# Mutating a nanobody against elongation factor 1-beta

Target, elongation factor 1-beta from Euryarchaeota: MGEVVATVKLMPESPDVDLEQMKIDAQNVVSEDAELHKIDEEPIAFGLVALNVMFIIDDGEGGTEIVEEKLAKLPNVNSVEVLDVRRLM

Starting nanobody binder, numbered sequentially along its chain: QWQLVESGGGLVQAGGSLRLSCTASGFTFRIFLMGWYRQTAGNEREWVAFIINKGHINYADSVKGRFTISRDNAKNTVYLQMNSLKPEDTAVYYCAALAEDKDDPEIYWGQGTPVTVSS

A model of the two together, with the target as the first chain:
């Protein structure tokens, strides 16, 4: 059993959100169960900027889902979408 | 096949009101938000108001206090109530939906409905 690399997209609730604070909050949540690799900004529409969060987690039951659920509960996050999940070999 | 069907545009005197509506149908992807852009001649489209799927509402500064966006989830319809209209609100108003295919969010446009506010 190896590690899994996941990339998830955090859609903000508003164009006025503090993206730097949202990155900090995401890093703290991810670090509870996983290893943060990076966070990238992606301009979308309506003045919204999404965060693409890449993290590494052990390939266990419910692995990426625990991180996704915690991220979805952060303030200023409208939704979390899984973009990619890959096994490290 | 997806559609965004707009209605409610027209000619109105300054200080008057109009109500725009937009109904979404046929989307096979999740819609994250619906809202409105507007475009004046020779300019880029600018966003006006939108509702995200959790219900949070956002307004551009230029319309706060005058425009109200609302949603009827049963009908997949958003409304833009435009009060205290000014000549500078004259534009083509576009319904827009942000929906995500598996990999990327994409914006989907209605055909636009002209609004003219005369002084």
């Amino acid at each position: 059993m190896g590690e899994v690399v996941a990339t998830v997209k955090l859609m903000p609730e508003s164009p006025d959100v503090d993206l730097e604070q949202m990155k900090i909050d995401a890093q703290n949540v991810v670090s509870e169960d996983a290893e943060l690799h990076k966070i990238d900004e992606e301009p979308i529409a309506f003045g919204l900027v999404a965060l693409n969060v890449m993290f590494i987690i052990d390939d266990g039951e419910g692995g990426t889902e625990i991180v996704e659920e915690k991220l979805a509960k952060l303030p200023n996050v409208n939704s979390v979408e899984v973009l990619d999940v890959r096994r490290l070999m | 096949q997806w559609q965004l069907v707009e209605s409610g545009g027209g000619l109105v005197q300054a200080g008057g009101s109009l109500r725009l509506s937009c109904t979404a149908s046929g989307f096979t992807f999740r819609i994250f938000l619906m809202g409105w852009y507007r475009q004046t001649a020779g300019n880029e489209r600018e966003w006006v108001a939108f509702i995200i799927n959790k219900g949070h509402i956002n307004y551009a500064d230029s319309v706060k206090g005058r425009f109200t966006i609302s949603r009827d989830n049963a009908k997949n319809t958003v409304y833009l109530q435009m009060n205290s209209l000014k000549p500078e609100d004259t534009a083509v108003y576009y319904c827009a939906a942000l929906a995500e295919d598996k990999d990327d969010p994409e914006i989907y446009w209605g055909q636009g409905t002209p609004v003219t506010v005369s002084s």

Every structure and binding outcome here is computed, not measured in a laboratory.

## K54→Q and E100→N

In the starting design, our first reference, binder K54 hydrogen-bonds to the target's V77 backbone and rests against N78. Binder E100 lies against the like-charged target E81. What does substituting Q54 and N100 do?

Prediction: The mutant ranks worse. Q54 bonds to the target's N78 backbone, N100 bonds to target E81, and binder F32 meets target M11. Losing the bond to target V77, and binder N58's bond to target S14, may outweigh these gains.

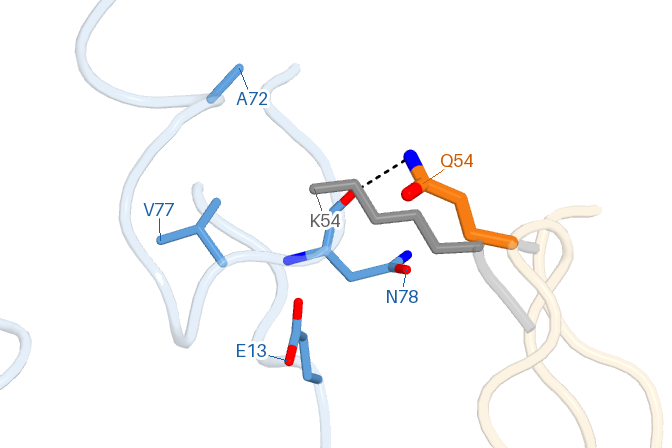
K54→Q, with the old side chain gray, the new one orange, and target E13, V77 and N78 blue. Only one of the repeated predictions is pictured each time, with dashes for its possible hydrogen bonds; the text follows the consensus of the predictions, so the two can differ.

## I52→N and I107→W

Binder I52, in CDR2, sits against target E13 and N78, while I107, in CDR3, grazes target A45 and F46. How do N52 and W107 compare?

Prediction: They come out far behind, with no reliable binding pose. Asparagine may offer too little packing surface, or tryptophan may be too bulky.

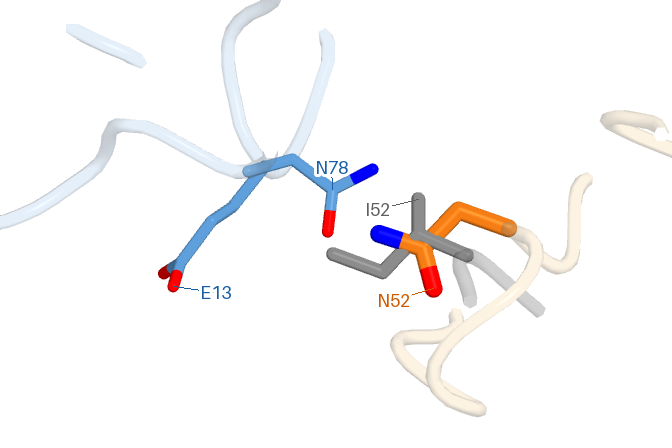
I52→N beside target E13 and N78.

## I52→Y, K54→N, D101→R and P105→N

Binder I52 and K54 both contact target N78, D101 has no steady partner, and P105 leans on target K9 and I44. What follows from Y52, N54, R101 and N105?

Prediction: This mutant ranks better and becomes the reference. Y52 keeps the contacts with target E13 and N78, adds M11 and hydrogen-bonds to the P12 backbone. N54 bonds to target N78, N105 bonds to target K9 and E42, and R101 brushes target K9 and E81.

Elsewhere, binder H56 bonds to the target's E13 backbone and binder K102 reaches target L83, although N58's bond to target S14 and A96's packing against target F46 disappear. Tyrosine's broad ring and the amides' polar partners plausibly help, but no mutation can be credited alone.

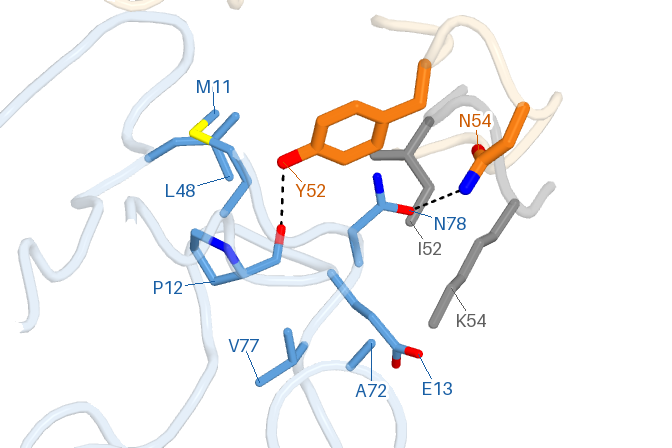
I52→Y and K54→N with target M11, P12, E13 and N78.

## N58→Q, L98→F and K102→E

Binder N58 bonds to the target's E13 backbone and lies along S14 and P15. L98 touches target I44, and K102 contacts target L83, bonding to its backbone. How do Q58, F98 and E102 fare?

Prediction: They are expected to reduce affinity greatly, and their placement is uncertain. The longer amide may misalign a backbone bond, and E102 adds negative charge near an acidic surface.

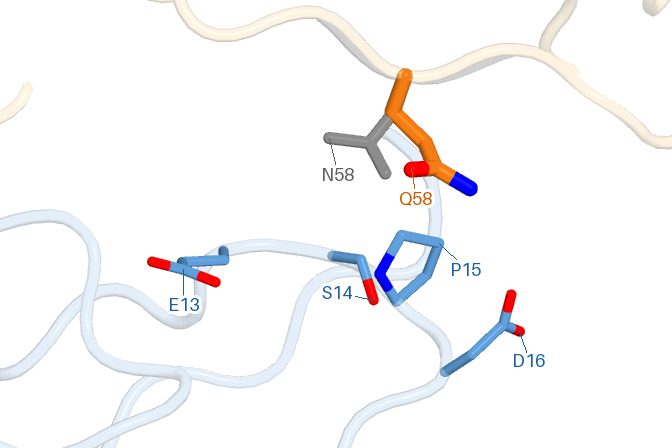
N58→Q, overlaid on the reference pose, with target E13, S14 and P15.

## N58→V and N105→W

Binder N58 bonds to the target's E13 backbone, and N105 to target K9 and E42. What if they become valine and tryptophan?

Prediction: The mutant ranks far worse and cannot be docked with confidence. Valine's side chain cannot hydrogen-bond, and tryptophan may fit poorly between charged residues.

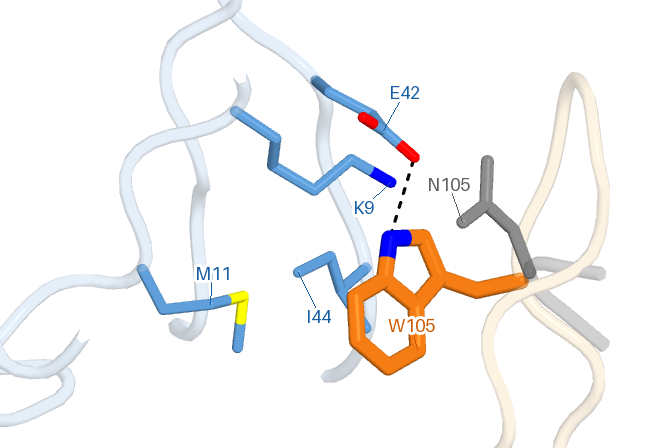
N105→W near target K9, E42 and I44.

## A96→Y and N105→Q

Binder A96 just reaches target F46, while N105 bridges target K9 and E42. What is the effect of the larger Y96 and Q105?

Prediction: The pair falls far behind. Y96 presses against target F46, and Q105 bonds to target E42 but not K9. These modest contact changes do not explain so large a drop.

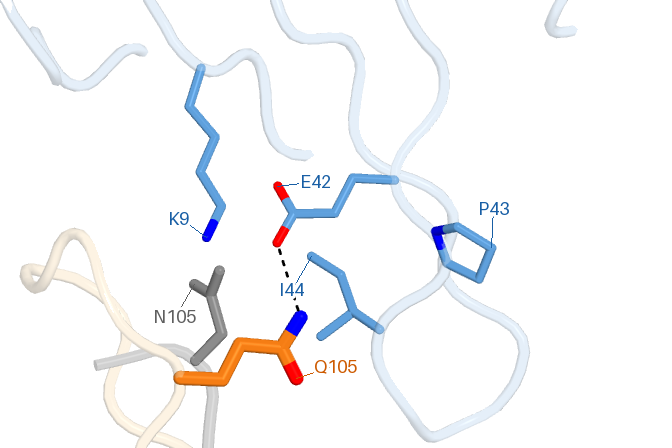
N105→Q near target K9, E42 and I44.

## M34→W, Y52→N, E100→N and K102→I

Binder M34 has no steady target contact, whereas Y52 lies against target M11, E13 and N78. E100 skims target S79 and E81, and K102 meets target L83. Where do W34, N52, N100 and I102 rank?

Prediction: Far worse, with no dependable pose. Removing the tyrosine ring probably costs packing, and tryptophan at the usually inward-facing position 34 could disturb the nanobody's core.

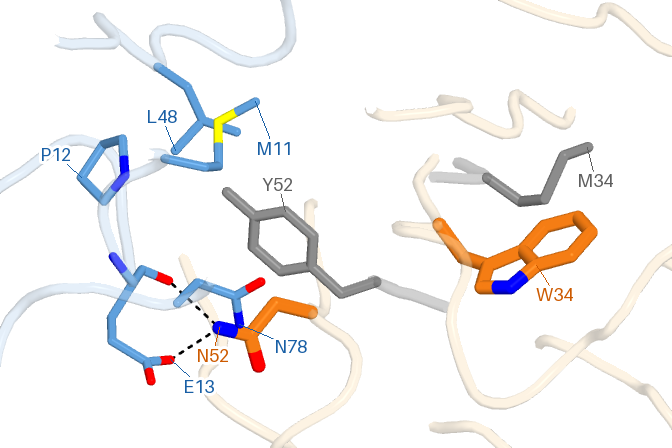
Y52→N and M34→W with target M11, P12, E13 and N78.

## Y52→R, A96→Y, R101→S and I107→Y

Besides its packing, binder Y52 bonds to the target's P12 backbone. A96 lightly touches target F46, R101 target K9 and E81, and I107 target A45. What happens with R52, Y96, S101 and Y107?

Prediction: A large loss of affinity is expected, and the new contacts are uncertain. Flexible arginine may not replace the ring, and Y96, also present in an earlier low-ranking mutant, may crowd the interface.

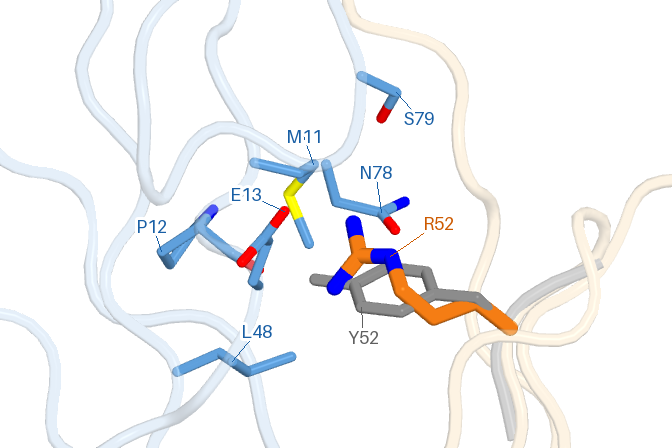
Y52→R, overlaid on the reference pose, with target M11, P12, E13 and N78.

## T28→S, H56→N, K102→G and N105→G

Binder T28 lacks a steady partner, H56 contacts target E13, K102 holds target L83, and N105 bonds to target K9 and E42. How does shrinking them to S28, N56, G102 and G105 play out?

Prediction: The mutant ranks about level, so the reference stays. N56 keeps the bond to the target's E13 backbone and adds N78, while the G102 backbone bonds to target K9 and E81. S28 and G105 make no lasting contact. The new bonds may offset those lost.

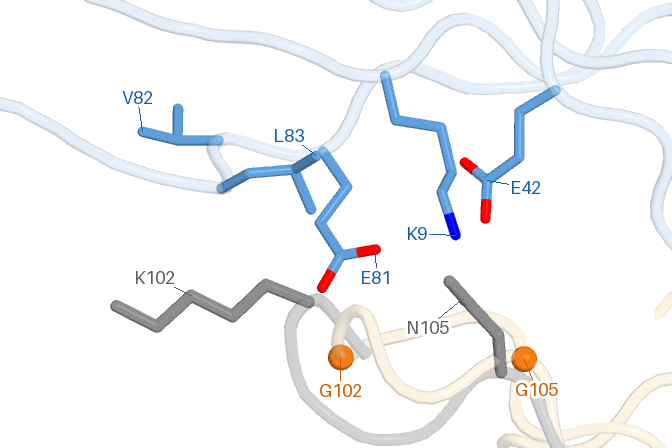
K102→G and N105→G with target K9, E42, E81 and L83.

## G35→S, F50→N and N58→D

Binder G35 grazes target F46, F50 nestles against target P15, F46 and L48, and N58 bonds to the target's E13 backbone. What do S35, N50 and D58 bring?

Prediction: They finish far behind, without a trustworthy pose. N50 probably gives up hydrophobic packing, while D58 cannot donate a side-chain hydrogen bond and may be repelled by nearby target acids.

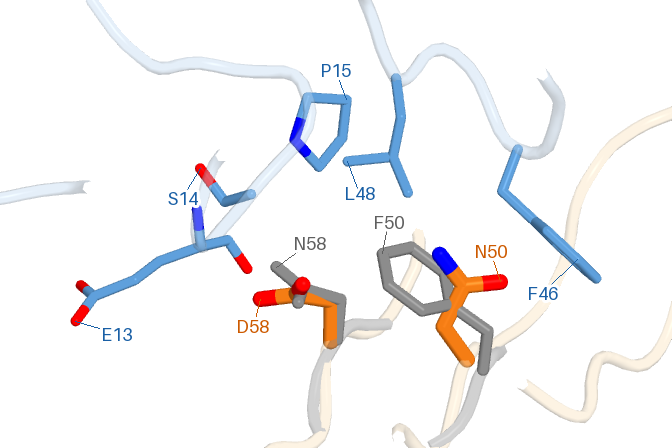
N58→D and F50→N, overlaid on the reference pose, with target E13, P15, F46 and L48.

## Y52→N and N105→I

Binder Y52 spans target M11, P12, E13 and N78, and N105 links target K9 and E42. How does a mutant with N52 and I105 compare?

Prediction: It ranks far worse, and its position on the target is unresolved. Every mutant carrying N52 has dropped sharply, suggesting that this site needs more packing surface, though other mutations always accompany it.

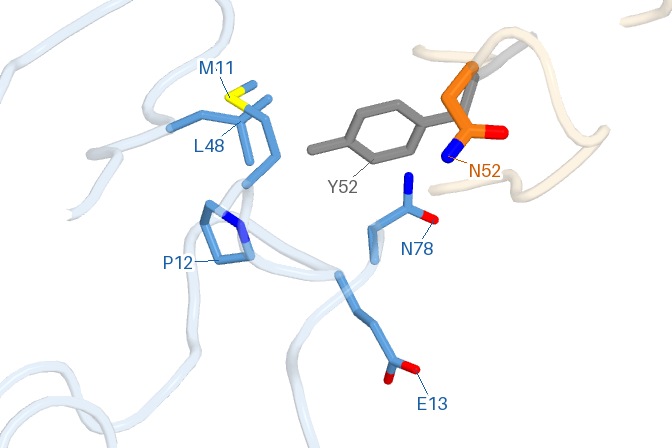
Y52→N, overlaid on the reference pose, with target M11, P12, E13 and N78.

## G35→Y, Y52→F, L98→F and N105→I

Binder G35 borders target F46, and L98 touches target I44. Y52 bonds to the target's P12 backbone, and N105 to target K9 and E42. What comes of Y35, F52, F98 and I105?

Prediction: Expected affinity falls steeply, and no convincing pose emerges. F52 keeps the ring but lacks the hydrogen-bonding hydroxyl, and new rings at 35 and 98 may leave too little room for target F46 and I44.

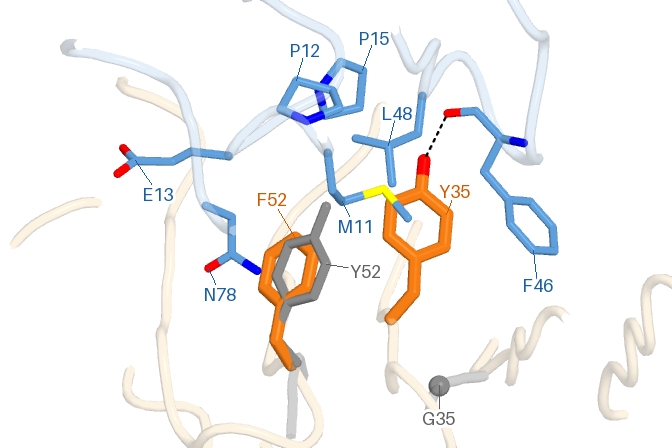
Y52→F and G35→Y with target M11, P12, F46 and N78.

## H56→W and L98→V

Binder H56 rests on target E13 and bonds to its backbone, while L98 sits against target I44. What changes with W56 and V98?

Prediction: The ranking is essentially unchanged, and neither mutation is kept. W56 preserves histidine's contacts. V98 only brushes target I44, A45 and F46, but binder A96 now packs against F46. Position 56 seems to accept different sizes when the backbone bond survives.

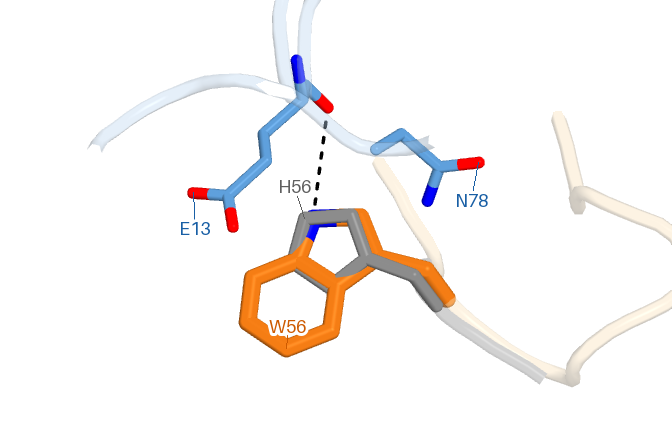
H56→W beside target E13 and N78.

## G35→I, N54→L and H56→R

Binder G35 lies at the edge of target F46, N54 bonds to target N78, and H56 to the target's E13 backbone. How do I35, L54 and R56 perform?

Prediction: They come out far behind, with no reliable placement. Leucine cannot reproduce the amide's hydrogen bond, and isoleucine may intrude on the space for target F46.

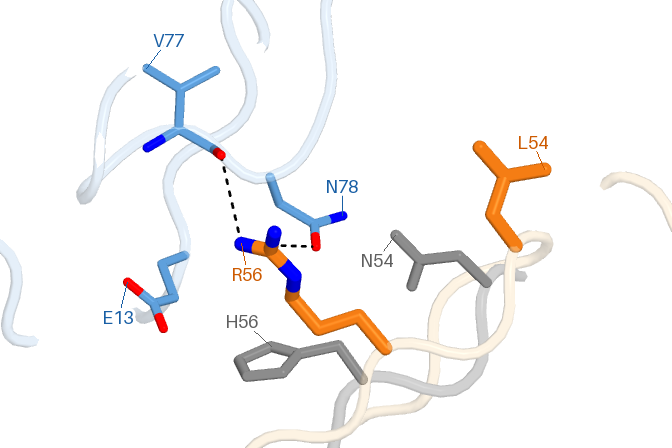
H56→R and N54→L with target E13, V77 and N78.

## M34→I and N54→A

Binder M34 makes no regular contact with the target, while N54 bonds to target N78. What results from I34 and A54?

Prediction: The mutant ranks far worse, its pose uncertain. Losing the amide at 54 is again a plausible cause, although branched isoleucine could also unsettle the binder's core.

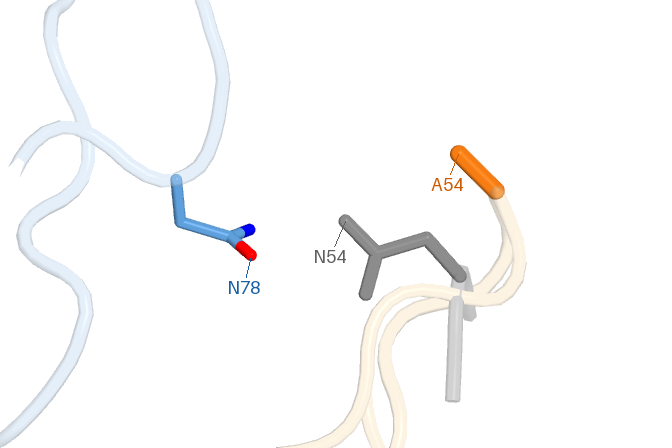
N54→A beside target N78.

## G35→I, H56→E, A96→V and E100→K

Binder G35 and A96 graze target F46, H56 contacts target E13, and E100 lightly meets target S79 and E81. Where do I35, E56, V96 and K100 land?

Prediction: They are expected to reduce affinity sharply, and no contacts can be assigned confidently. Added bulk may crowd target F46, and E56 may repel target E13. Any attraction between K100 and target E81 cannot be judged separately.

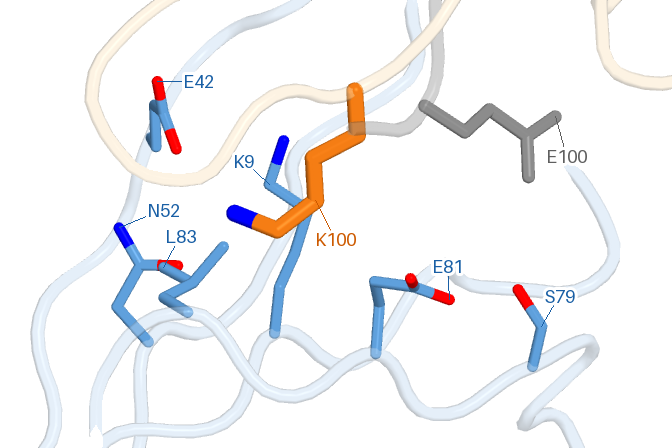
E100→K, overlaid on the reference pose, with target K9, S79 and E81.

## H56→N and E100→I

Binder H56 bonds to the target's E13 backbone, and E100 skims target S79 and E81. What is the effect of N56 with I100?

Prediction: The mutant comes out ahead and becomes the reference. N56 bonds to the target's E13 backbone and N78, while I100 settles against target K9 and M11. Isoleucine probably suits methionine and lysine's hydrocarbon stem, and it removes a negative charge near target E81. N56 also appeared in a level-ranking mutant, which hints at a role for I100 without isolating it.

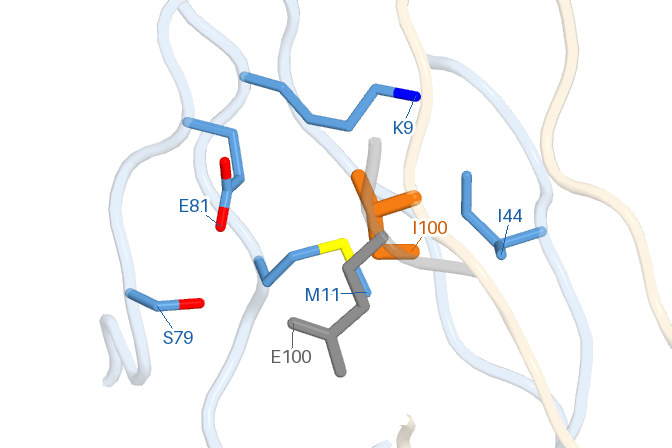
E100→I with target K9, M11 and E81.

## N53→P, A99→D and K102→G

In the reference, binder N53 and A99 have no steady target partners, and K102 rests against target L83. How do P53, D99 and G102 compare?

Prediction: They are expected to enhance affinity, and all are kept. P53 and D99 still make no lasting contact, but the backbones of binder G102 and I100 now hydrogen-bond to target K9. Glycine may let CDR3 bend toward that lysine, and proline may stiffen CDR2, though their shares are unknown.

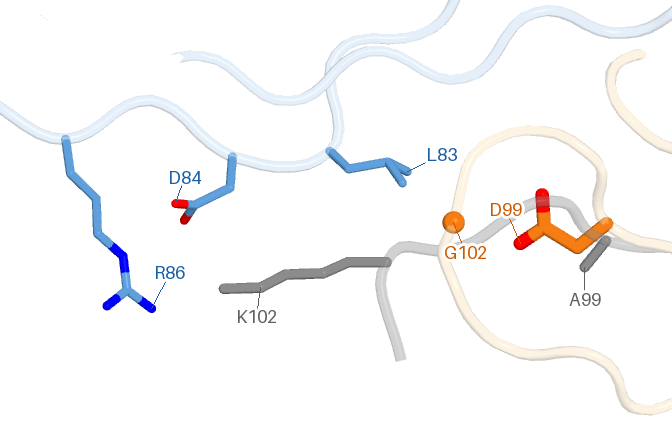
K102→G and A99→D with target L83, D84 and R86.

## The final design and what the target favors

The last mutant is the best overall, ranking far better than the start with a confidently predicted interface. It carries I52→Y, N53→P, K54→N, H56→N, A99→D, E100→I, D101→R, K102→G and P105→N.

Final sequence: QWQLVESGGGLVQAGGSLRLSCTASGFTFRIFLMGWYRQTAGNEREWVAFIYPNGNINYADSVKGRFTISRDNAKNTVYLQMNSLKPEDTAVYYCAALDIRGDDNEIYWGQGTPVTVSS

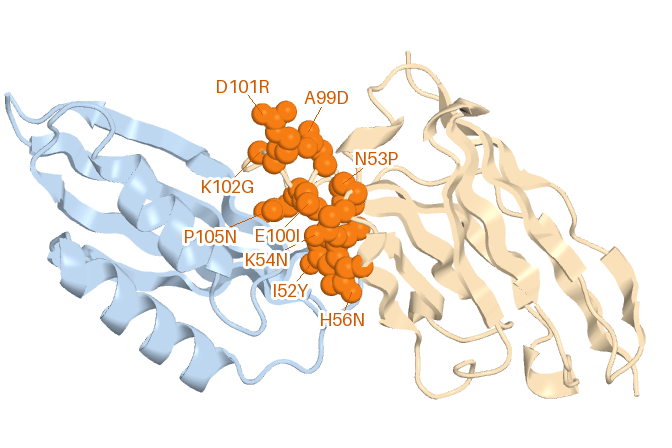
The final complex, with the target pale blue, the binder pale orange and side chains that differ from the start as orange spheres.

The predictions favor a hydrophobic cradle for target F46, formed by binder L33, Y37, W47 and F50. Y37 also bonds to that residue's backbone, and W47 and F50 cover target P15. In CDR2, they favor tyrosine at 52, combining packing with a bond to the target's P12 backbone, and asparagines at 54, 56 and 58 for bonds to target N78 or the E13 backbone. Position 56 also tolerates histidine and tryptophan.

In CDR3, the preferred design places aliphatic L98 and I100 against target I44 and M11, R101 against target E81, and N105 in a bond with target E42. The backbone at I100 and G102 engages target K9.

Because mutations always came in groups, the warnings are inferences: the predictions discourage bulk at binder 35 and 96, replacing M34 or N58, small polar residues at 50 and 52, and nonpolar residues at 54.